The target is a crAss001_48 related protein from Burkholderia, or possibly one domain of it. The site is a largely helical surface that mixes charged and polar side chains with a few hydrophobic ones.

Target sequence: MTVANRPDYQQRVIDEREQLAERLVSLERFVASQKFMELHRCDRFLLSAQLGAMKQYEQLLQERIWRFE

Starting antibody Fv: VH: EVKLQESGPSLVKPSQTLSLTCSVTGDSVTSNYYSWIRQFPGNRLEYMGFVSLAGRTYYNPSLKSRISITRDTSKNQYYLDLNSVTTEDTAVYYCANGPFIYWGQGTTVTVSS VL: DIELTQSPATLSVTPGNSVSISCRASQSIKRKGRFSHLFWYQQKSHESPRLLIKYADILQSGIPSRFSGSGSGTDFTLSINSVETEDLAVYFCQQAYNKRVTFGGGTKLEIK

Here is the predicted structure of the unmutated complex.
């Protein structure tokens, strides 16, 4: 088991990506819910745009993590 | 609304290179992973690989020596090149985005003499 | 590679009845934080696959609520309550746990 000779900033990126991935799935679940459909159309737009931004951010963090290998 | 459209030849001779284009509208080719998937006769799906947001590529190991995926960000397109094809490469080829794959309509490629 | 085994290969149903399709992964595809990277697709004749279910149990926008997904880790189920004739299709599971994306072999749903 290789346990951390990893620089601290690399571990922070890995942790951030994992936390973001969890929040991303939670937002996916909310956007798919009936409560989401009951929101004002402006709020539905903003939350959908937020989901898109979070997906792109998660993908960029994953790319940075690949560079640590 | 994201749309993907495959284009390229429908017939390729054995030993030649299969070259396909995916045109993307409604999203930037740099805003997501963009993938190629193929479907063989009999419905089996095979993931071929992707180009990432930063332009890194991943290739299915079964194809690694023969496959190349590239992109042209100014045209908002990405490409598949598959070298040294055989009749076993006859399939419907799809382009798709991300791990939540949204698919193009597919293009049928037959490898035959 | 993570193999996905679907069962049954073919399923026949009378409209109005309910069906379930199984997908089993050769190893766990569950991440920390309680979600699995398992996706379900519907493919009608002469069409490309259409995404139905994300992360094992989240319904894609625009998909009828008679479709649902369940399961975690290695064992997953797609359920169709009150099947309609338009549901005639092949259904695939797919995992994206790692960049070695794989698909199940498909389940053909036929209408009696």
């Amino acid at each position: 088991m290789t346990v951390a000779n990893r620089p601290d900033y690399q571990q922070r990126v890995i942790d951030e990506r994992e936390q973001l991935a969890e929040r991303l799935v939670s937002l996916e679940r909310f956007v798919a819910s009936q409560k989401f459909m009951e929101l004002h159309r402006c709020d539905r737009f903003l939350l959908s745009a937020q989901l898109g931004a979070m997906k792109q951010y998660e993908q960029l963090l994953q790319e940075r993590i690949w560079r640590f290998e | 609304e994201v749309k993907l459209q495959e284009s390229g030849p429908s017939l390729v001779k054995p030993s030649q290179t299969l070259s396909l284009t995916c045109s993307v509208t409604g999203d930037s080719v740099t805003s997501n992973y963009y993938s190629w998937i193929r479907q063989f006769p009999g419905n089996r799906l095979e993931y071929m690989g992707f180009v990432s947001l930063a332009g890194r590529t991943y290739y299915n190991p079964s194809l690694k020596s023969r496959i190349s995926i590239t992109r042209d960000t100014s045209k908002n397109q990405y490409y598949l090149d598959l070298n040294s094809v055989t009749t076993e490469d006859t399939a419907v080829y799809y382009c798709a985005n991300g791990p939540f794959i949204y698919w193009g309509q597919g293009t049928t490629v037959t490898v035959s003499s | 590679d993570i193999e996905l085994t679907q069962s049954p290969a073919t399923l026949s149903v009378t409209p109005g009845n309910s069906v379930s399709i199984s997908c089993r992964a050769s190893q766990s595809i569950k991440r920390k934080g309680r979600f699995s990277h398992l996706f379900w697709y519907q493919q009608k004749s002469h069409e490309s696959p259409r995404l139905l279910i994300k992360y094992a149990d989240i319904l894609q926008s625009g998909i009828p609520s008679r479709f649902s997904g369940s399961g975690s880790g290695t064992d997953f189920t797609l359920s169709i309550n009150s099947v309609e004739t338009e549901d005639l299709a092949v259904y695939f599971c797919q995992q994206a746990y790692n960049k070695r994306v794989t698909f199940g072999g498909g389940t053909k749903l036929e209408i009696k």

All structures and outcomes here are computed rather than measured, with effects on binding judged from a modelled interface. H: and L: mark the antibody's heavy and light chains, each numbered sequentially, and unprefixed residues belong to the target. Each variant is built on and compared with the incumbent, the best design so far, which at first is the starting Fv.

What happens on changing H:proline 99 to arginine and L:lysine 54 to arginine? The proline, in CDR-H3, has no steady target contact, while the framework lysine forms a salt bridge with Glu28. The pair is strongly disfavored by the calculation, and no reliable pose emerges. Losing proline's rigidity may reshape the loop, or the larger arginine may fit poorly by Glu28, but the two effects cannot be separated.

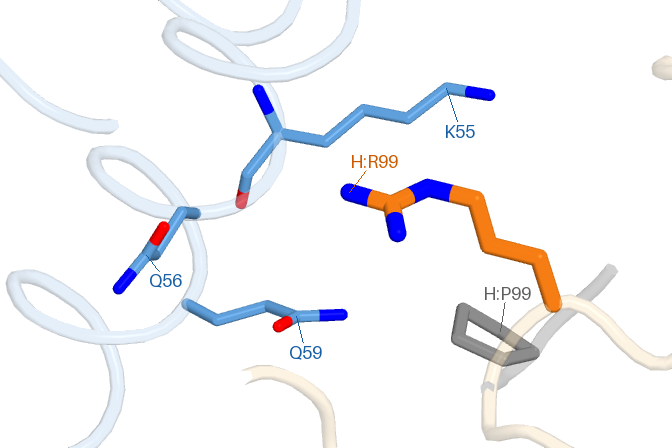
H:proline 99 to arginine, overlaid on the incumbent's pose near Lys55, Gln56 and Gln59, with the old side chain gray, the new one orange and target residues blue. These views use one predicted model apiece and draw its polar contacts as dashes; the discussion ignores those that don't recur across predictions.

How does L:lysine 32 to arginine fare? This CDR-L1 lysine only grazes Glu18. The calculation finds little difference, so the incumbent stays. The arginine packs against Glu18 and L:Arg31 gains a salt bridge to it, but the H:Leu53 backbone loses its hydrogen bond to Glu63, perhaps cancelling the gain.

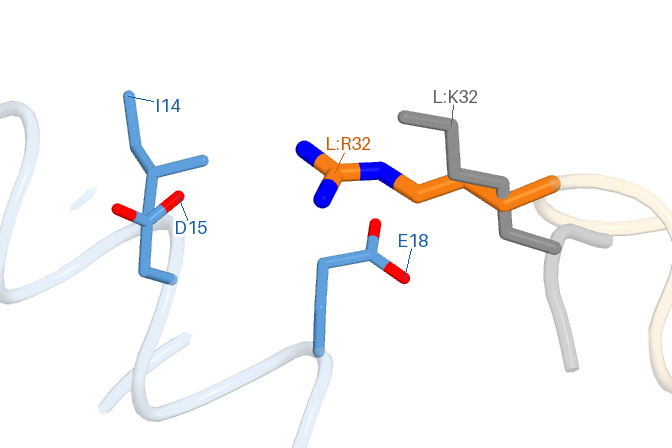
L:lysine 32 to arginine, with Ile14, Asp15 and Glu18.

What about H:leucine 53 to aspartate? In CDR-H2, the leucine rests against Gln59 and Leu60, and its backbone hydrogen-bonds to Glu63. The variant underperforms badly in silico and cannot be placed with confidence. Aspartate probably gives up hydrophobic packing while bringing negative charge near Glu63.

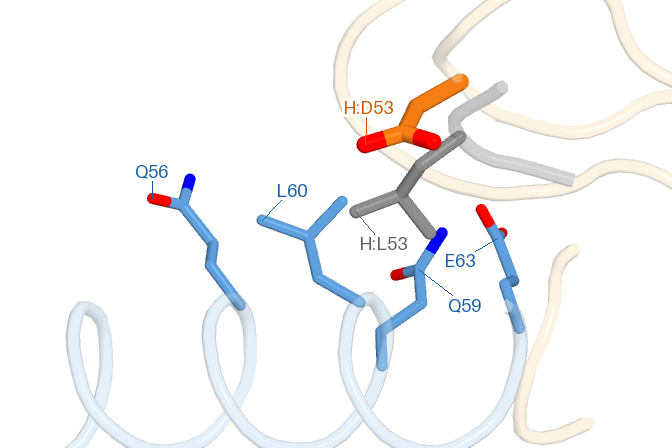
H:leucine 53 to aspartate, with Gln56, Gln59, Leu60 and Glu63.

What follows from H:serine 52 to aspartate? This CDR-H2 serine hydrogen-bonds to Glu63. The calculation heavily disfavors the mutation and yields no dependable complex. A hydroxyl can donate a hydrogen bond to glutamate, whereas a second carboxylate likely repels it.

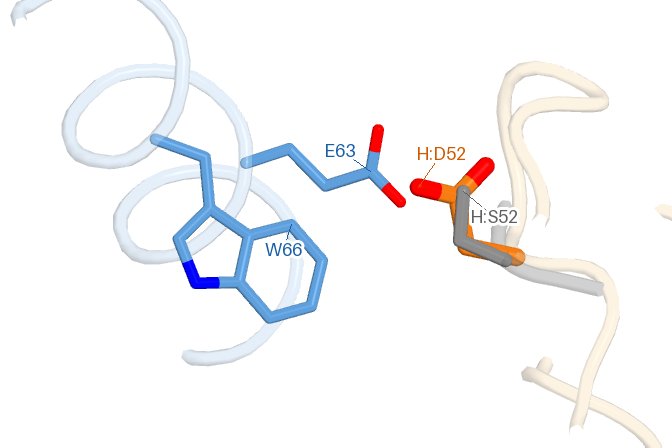
H:serine 52 to aspartate, overlaid on the incumbent's pose near Glu63 and Trp66.

What is the effect of L:phenylalanine 35 to tryptophan with L:isoleucine 58 to tyrosine? The CDR-L1 phenylalanine lies against Ala21 and Val25, and the CDR-L2 isoleucine against Glu28 and Arg29. In silico, the variant underperforms by a wide margin, with its placement uncertain. Both replacements are larger and may crowd this helix, though either could be responsible.

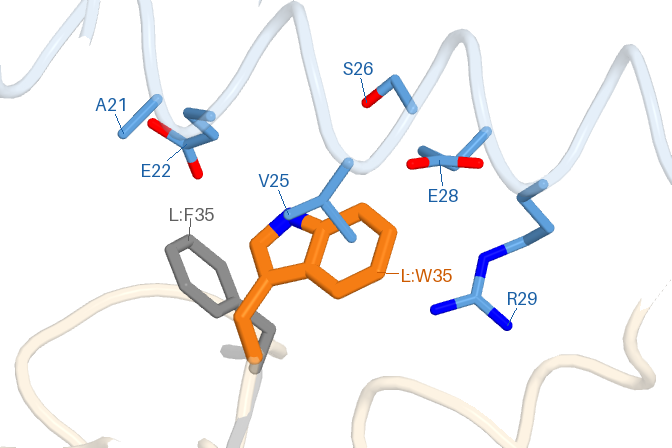
L:phenylalanine 35 to tryptophan, overlaid on the incumbent's pose near Ala21, Glu22, Val25 and Arg29.

How does H:leucine 53 to valine compare? Leucine's side chain contacts Gln59 and Leu60. Valine is strongly disfavored by the calculation and gives no trustworthy pose. Hydrophobicity alone seems insufficient, since a shorter side chain that branches near the backbone may not reach the same surface.

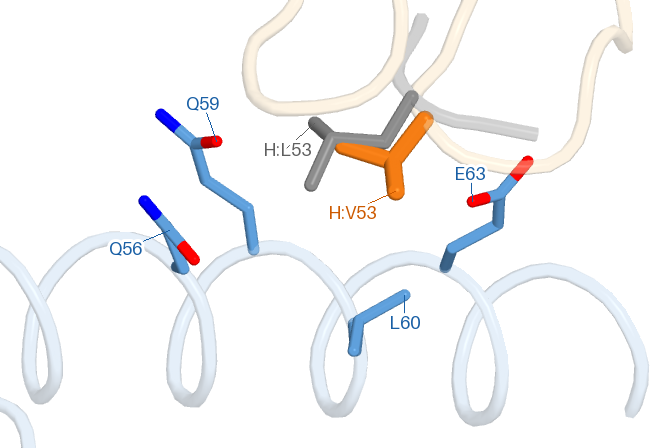
H:leucine 53 to valine, with Gln56, Gln59, Leu60 and Glu63.

What comes of H:serine 31 to phenylalanine plus L:tyrosine 55 to arginine? The CDR-H1 serine brushes Gln56 and Gln59, and the CDR-L2 tyrosine packs against Val25. Together the mutations underperform severely in silico, leaving the binding mode unresolved. Arginine may be a poor partner for the nonpolar valine, or phenylalanine may be too bulky for the serine's place.

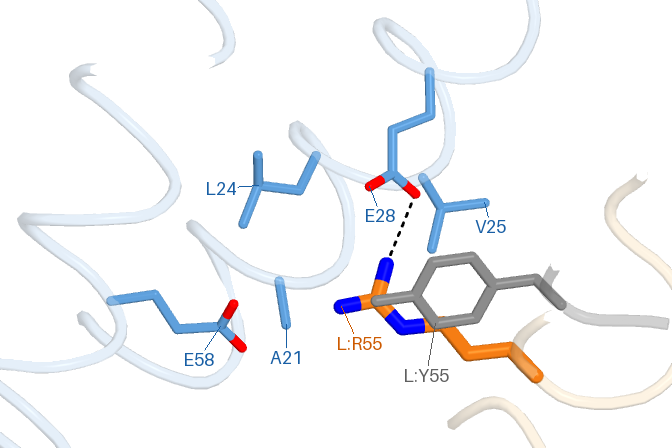
L:tyrosine 55 to arginine, with Ala21, Leu24, Val25, Glu28 and Glu58.

And H:leucine 53 to methionine? The starting point is again leucine's packing on Gln59 and Leu60 and its backbone bond to Glu63. The calculation disfavors methionine, though less than valine or aspartate. All three contacts survive, so they do not explain the decline. Leucine's branched shape may simply fit better than a flexible chain.

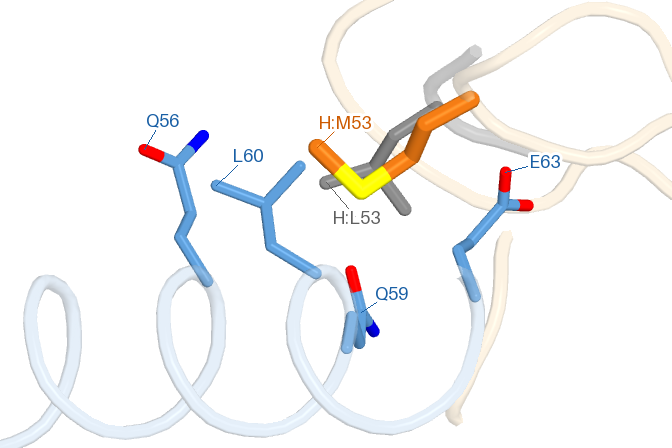
H:leucine 53 to methionine, with Gln56, Gln59, Leu60 and Glu63.

What does L:leucine 59 to tyrosine do? This CDR-L2 residue makes only glancing contact with Ala32. The variant underperforms in silico. Tyrosine engages Ala32 no more closely, and the H:Leu53 backbone bond to Glu63 disappears. The local contacts offer no clear explanation.

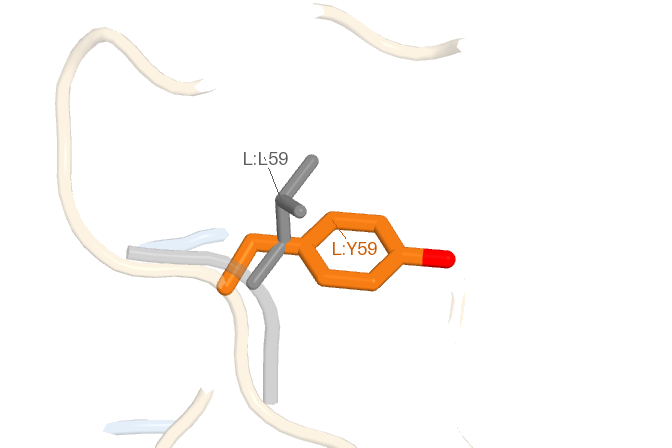
L:leucine 59 to tyrosine, with no target residue near enough to be drawn.

What results from H:arginine 56 to glutamate with L:tyrosine 55 to aspartate? The CDR-H2 arginine sits near the like-charged Arg67, and the tyrosine covers Val25. The combination is disfavored by the calculation. H:Glu56 forms a salt bridge with Arg67 but also lies near Glu63, while L:Asp55 has no steady contact.

The pose shifts, pairing L:Arg31 with Glu69 but breaking the links from H:Asn32 to Gln59 and from L:Lys54 to Glu28. The charge reversal appears to trade one repulsion for another, and the lost tyrosine packing may cost as well.

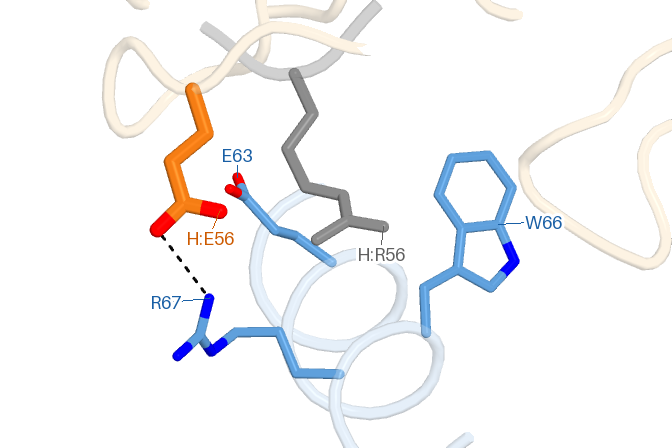
H:arginine 56 to glutamate, with Glu63, Trp66 and Arg67.

How do H:serine 52 to lysine and L:phenylalanine 35 to leucine behave together? The serine bonds to Glu63, and the phenylalanine contacts Ala21 and Val25. The calculation strongly disfavors them and settles on no convincing pose. Lysine complements glutamate in charge but may be too long here, and leucine may fit the helix poorly. Neither is tested alone.

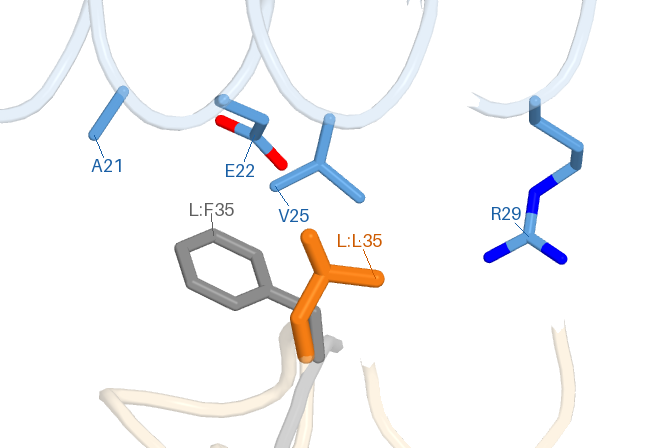
L:phenylalanine 35 to leucine, overlaid on the incumbent's pose near Ala21, Glu22, Val25 and Arg29.

What about H:phenylalanine 100 to histidine with L:lysine 32 to tyrosine? The CDR-H3 phenylalanine has no consistent target contact, and the lysine skims Glu18. This variant underperforms in silico. The histidine packs against and hydrogen-bonds to Lys55, and the tyrosine bonds to Arg17 while touching Glu18. The H:Leu53 backbone bond to Glu63 is lost, however, and the phenylalanine may have supported the antibody's own structure. Extra contacts need not improve predicted binding.

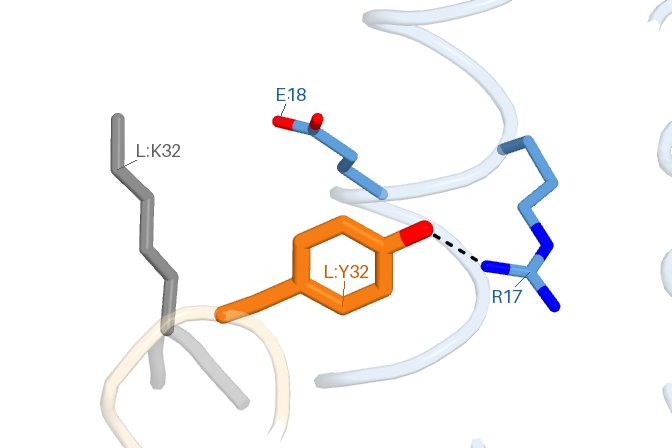
L:lysine 32 to tyrosine, with Arg17 and Glu18.

What happens with H:asparagine 32 to serine and H:serine 52 to histidine? The CDR-H1 asparagine hydrogen-bonds to Gln59, and the serine to Glu63. The variant performs about level with the incumbent in silico and is not carried forward. Both replacements keep those bonds, and the histidine also packs against Glu63. In a shifted pose, L:Arg31 reaches Ile14 and Ile65, while H:Tyr33 leaves Trp66. Preserving both hydrogen bonds may be why the pair is tolerated.

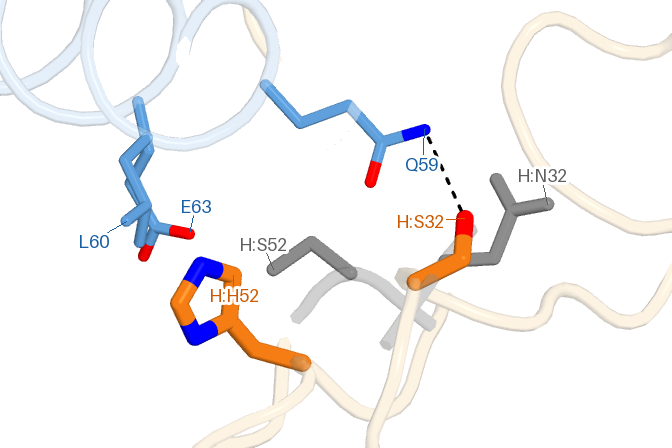
H:serine 52 to histidine and H:asparagine 32 to serine, with Gln59, Leu60 and Glu63.

How does H:serine 52 to glutamate fare? The serine's partner is still Glu63. Glutamate is sharply disfavored by the calculation, with no credible pose. As with aspartate, repulsion between carboxylates is the likely cause, and the extra length brings no rescue.

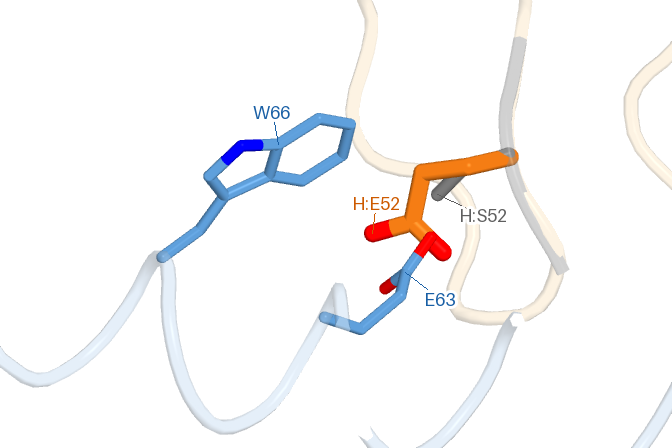
H:serine 52 to glutamate, overlaid on the incumbent's pose near Glu63 and Trp66.

What of H:serine 52 to asparagine with L:aspartate 57 to glutamine? The serine bonds to Glu63, and the CDR-L2 aspartate forms a salt bridge with Arg29. The pair underperforms in silico. Asparagine retains the Glu63 bond, but glutamine finds no steady partner. The pose moves, adding salt bridges from CDR-L1 to Asp15 and Glu69 while pulling H:Tyr33 off Trp66 and H:Leu53 off Gln59. The lost packing and Arg29 bridge may outweigh those additions.

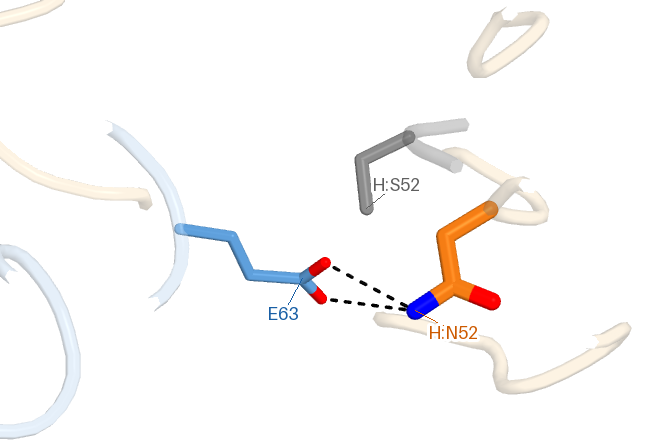
H:serine 52 to asparagine, with Glu63.

What comes of L:lysine 32 to serine with L:lysine 99 to tyrosine? The first lysine lightly touches Glu18, and the second, in CDR-L3, lies against Trp66. The calculation favors this variant, which becomes the incumbent with both mutations. The serine hydrogen-bonds to Glu18, the tyrosine packs against Gln62 and Trp66, and L:Arg31 gains a salt bridge to Glu18. An aromatic ring plausibly suits tryptophan, and a short hydroxyl suits glutamate, but neither mutation can be credited alone.

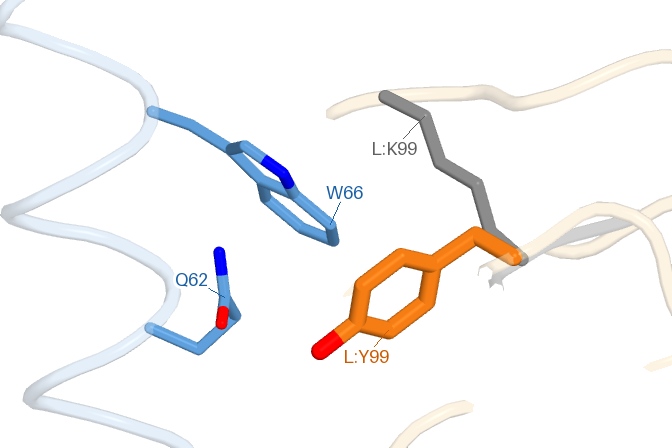
L:lysine 99 to tyrosine, with Gln62 and Trp66.

What does L:phenylalanine 35 to methionine do? In the incumbent, the ring rests on Ala21, Glu22 and Val25. Methionine outperforms it in silico and is carried forward. It packs against Glu18, Ala21 and Glu22, and its backbone hydrogen-bonds to Glu18.

The pose shifts so that H:Leu53 reaches Gln56, and Glu63 gains a salt bridge from H:Arg56 and a hydrogen bond from H:Tyr58. The H:Leu53 backbone bond is lost, and L:Arg31 leaves both Glu18 and the like-charged Arg17. A slender, flexible side chain may let both chains settle more comfortably.

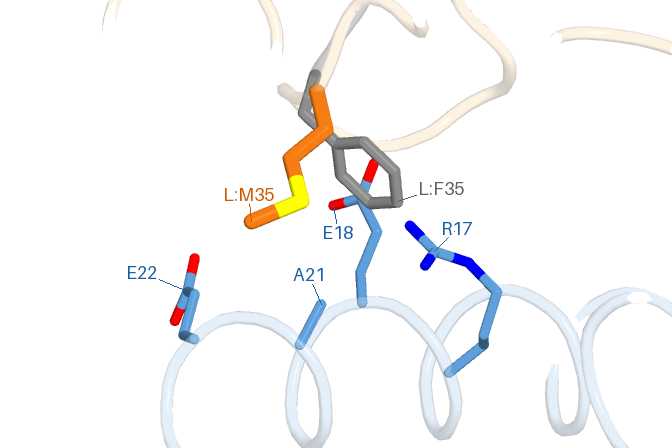
L:phenylalanine 35 to methionine, with the earlier binder overlaid on the new pose near Arg17, Glu18, Ala21 and Glu22.

What is the effect of H:alanine 54 to leucine? This CDR-H2 alanine just brushes Glu63. The mutation is disfavored by the calculation. The new leucine packs against Glu63, but H:Arg56 loses its salt bridge there and H:Leu53 loses Gln56 and Leu60. L:Arg31 also returns to the vicinity of Arg17. The added bulk probably displaces more useful neighbors.

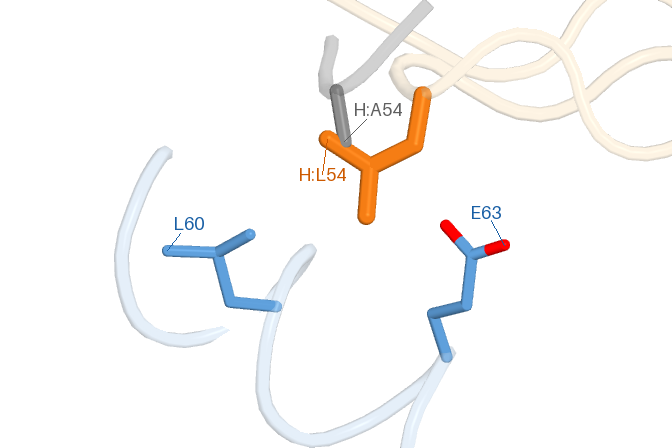
H:alanine 54 to leucine, with Leu60 and Glu63.

The best design overall carries three mutations: L:lysine 32 to serine, L:phenylalanine 35 to methionine and L:lysine 99 to tyrosine. It outperforms the starting Fv in silico, and its predicted interface is moderately confident.

Final design: VH: EVKLQESGPSLVKPSQTLSLTCSVTGDSVTSNYYSWIRQFPGNRLEYMGFVSLAGRTYYNPSLKSRISITRDTSKNQYYLDLNSVTTEDTAVYYCANGPFIYWGQGTTVTVSS VL: DIELTQSPATLSVTPGNSVSISCRASQSIKRSGRMSHLFWYQQKSHESPRLLIKYADILQSGIPSRFSGSGSGTDFTLSINSVETEDLAVYFCQQAYNYRVTFGGGTKLEIK

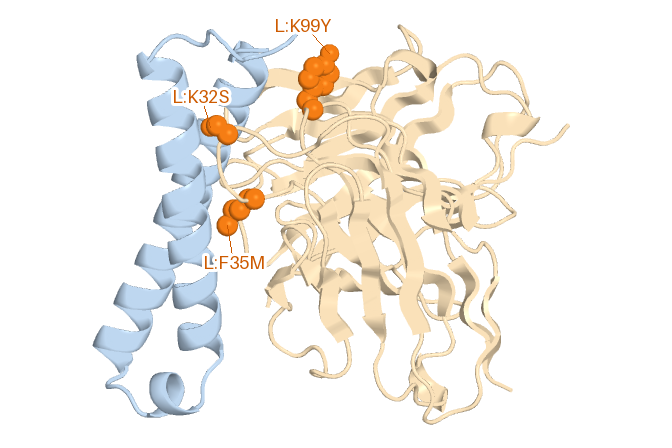
The final complex, with the target pale blue, the binder pale orange and the side chains that differ from the start as orange spheres.

Against this target, the predictions favor a closely fitted CDR-H2. Leucine at H:53 covers Gln56, Gln59 and Leu60 and is preferred to every substitute tried. Glu63 is served by a neutral hydrogen-bond donor at H:52, supported by H:Arg56 and H:Tyr58, with a small residue at H:54. Gln59 takes a polar partner at H:32, and Trp66 is met by the aromatic H:Phe50 and L:Tyr99.

On the light chain, the predictions favor flexible methionine at L:35 against Glu18, Ala21 and Glu22, with positive charges at L:34 and L:54 facing Glu22 and Glu28. In the final pose, L:Ser32 bonds to Gln11, L:Arg31 pairs with Glu69, L:Tyr55 contacts Arg17 and Ala21, and L:Ile58 covers Val25.

The calculations argue most clearly against acidic residues at H:52 or H:53, valine at H:53 and added bulk at H:54. Charged replacements for L:Tyr55 and larger rings at L:35 and L:58 also look unpromising, although that evidence comes only from paired mutations.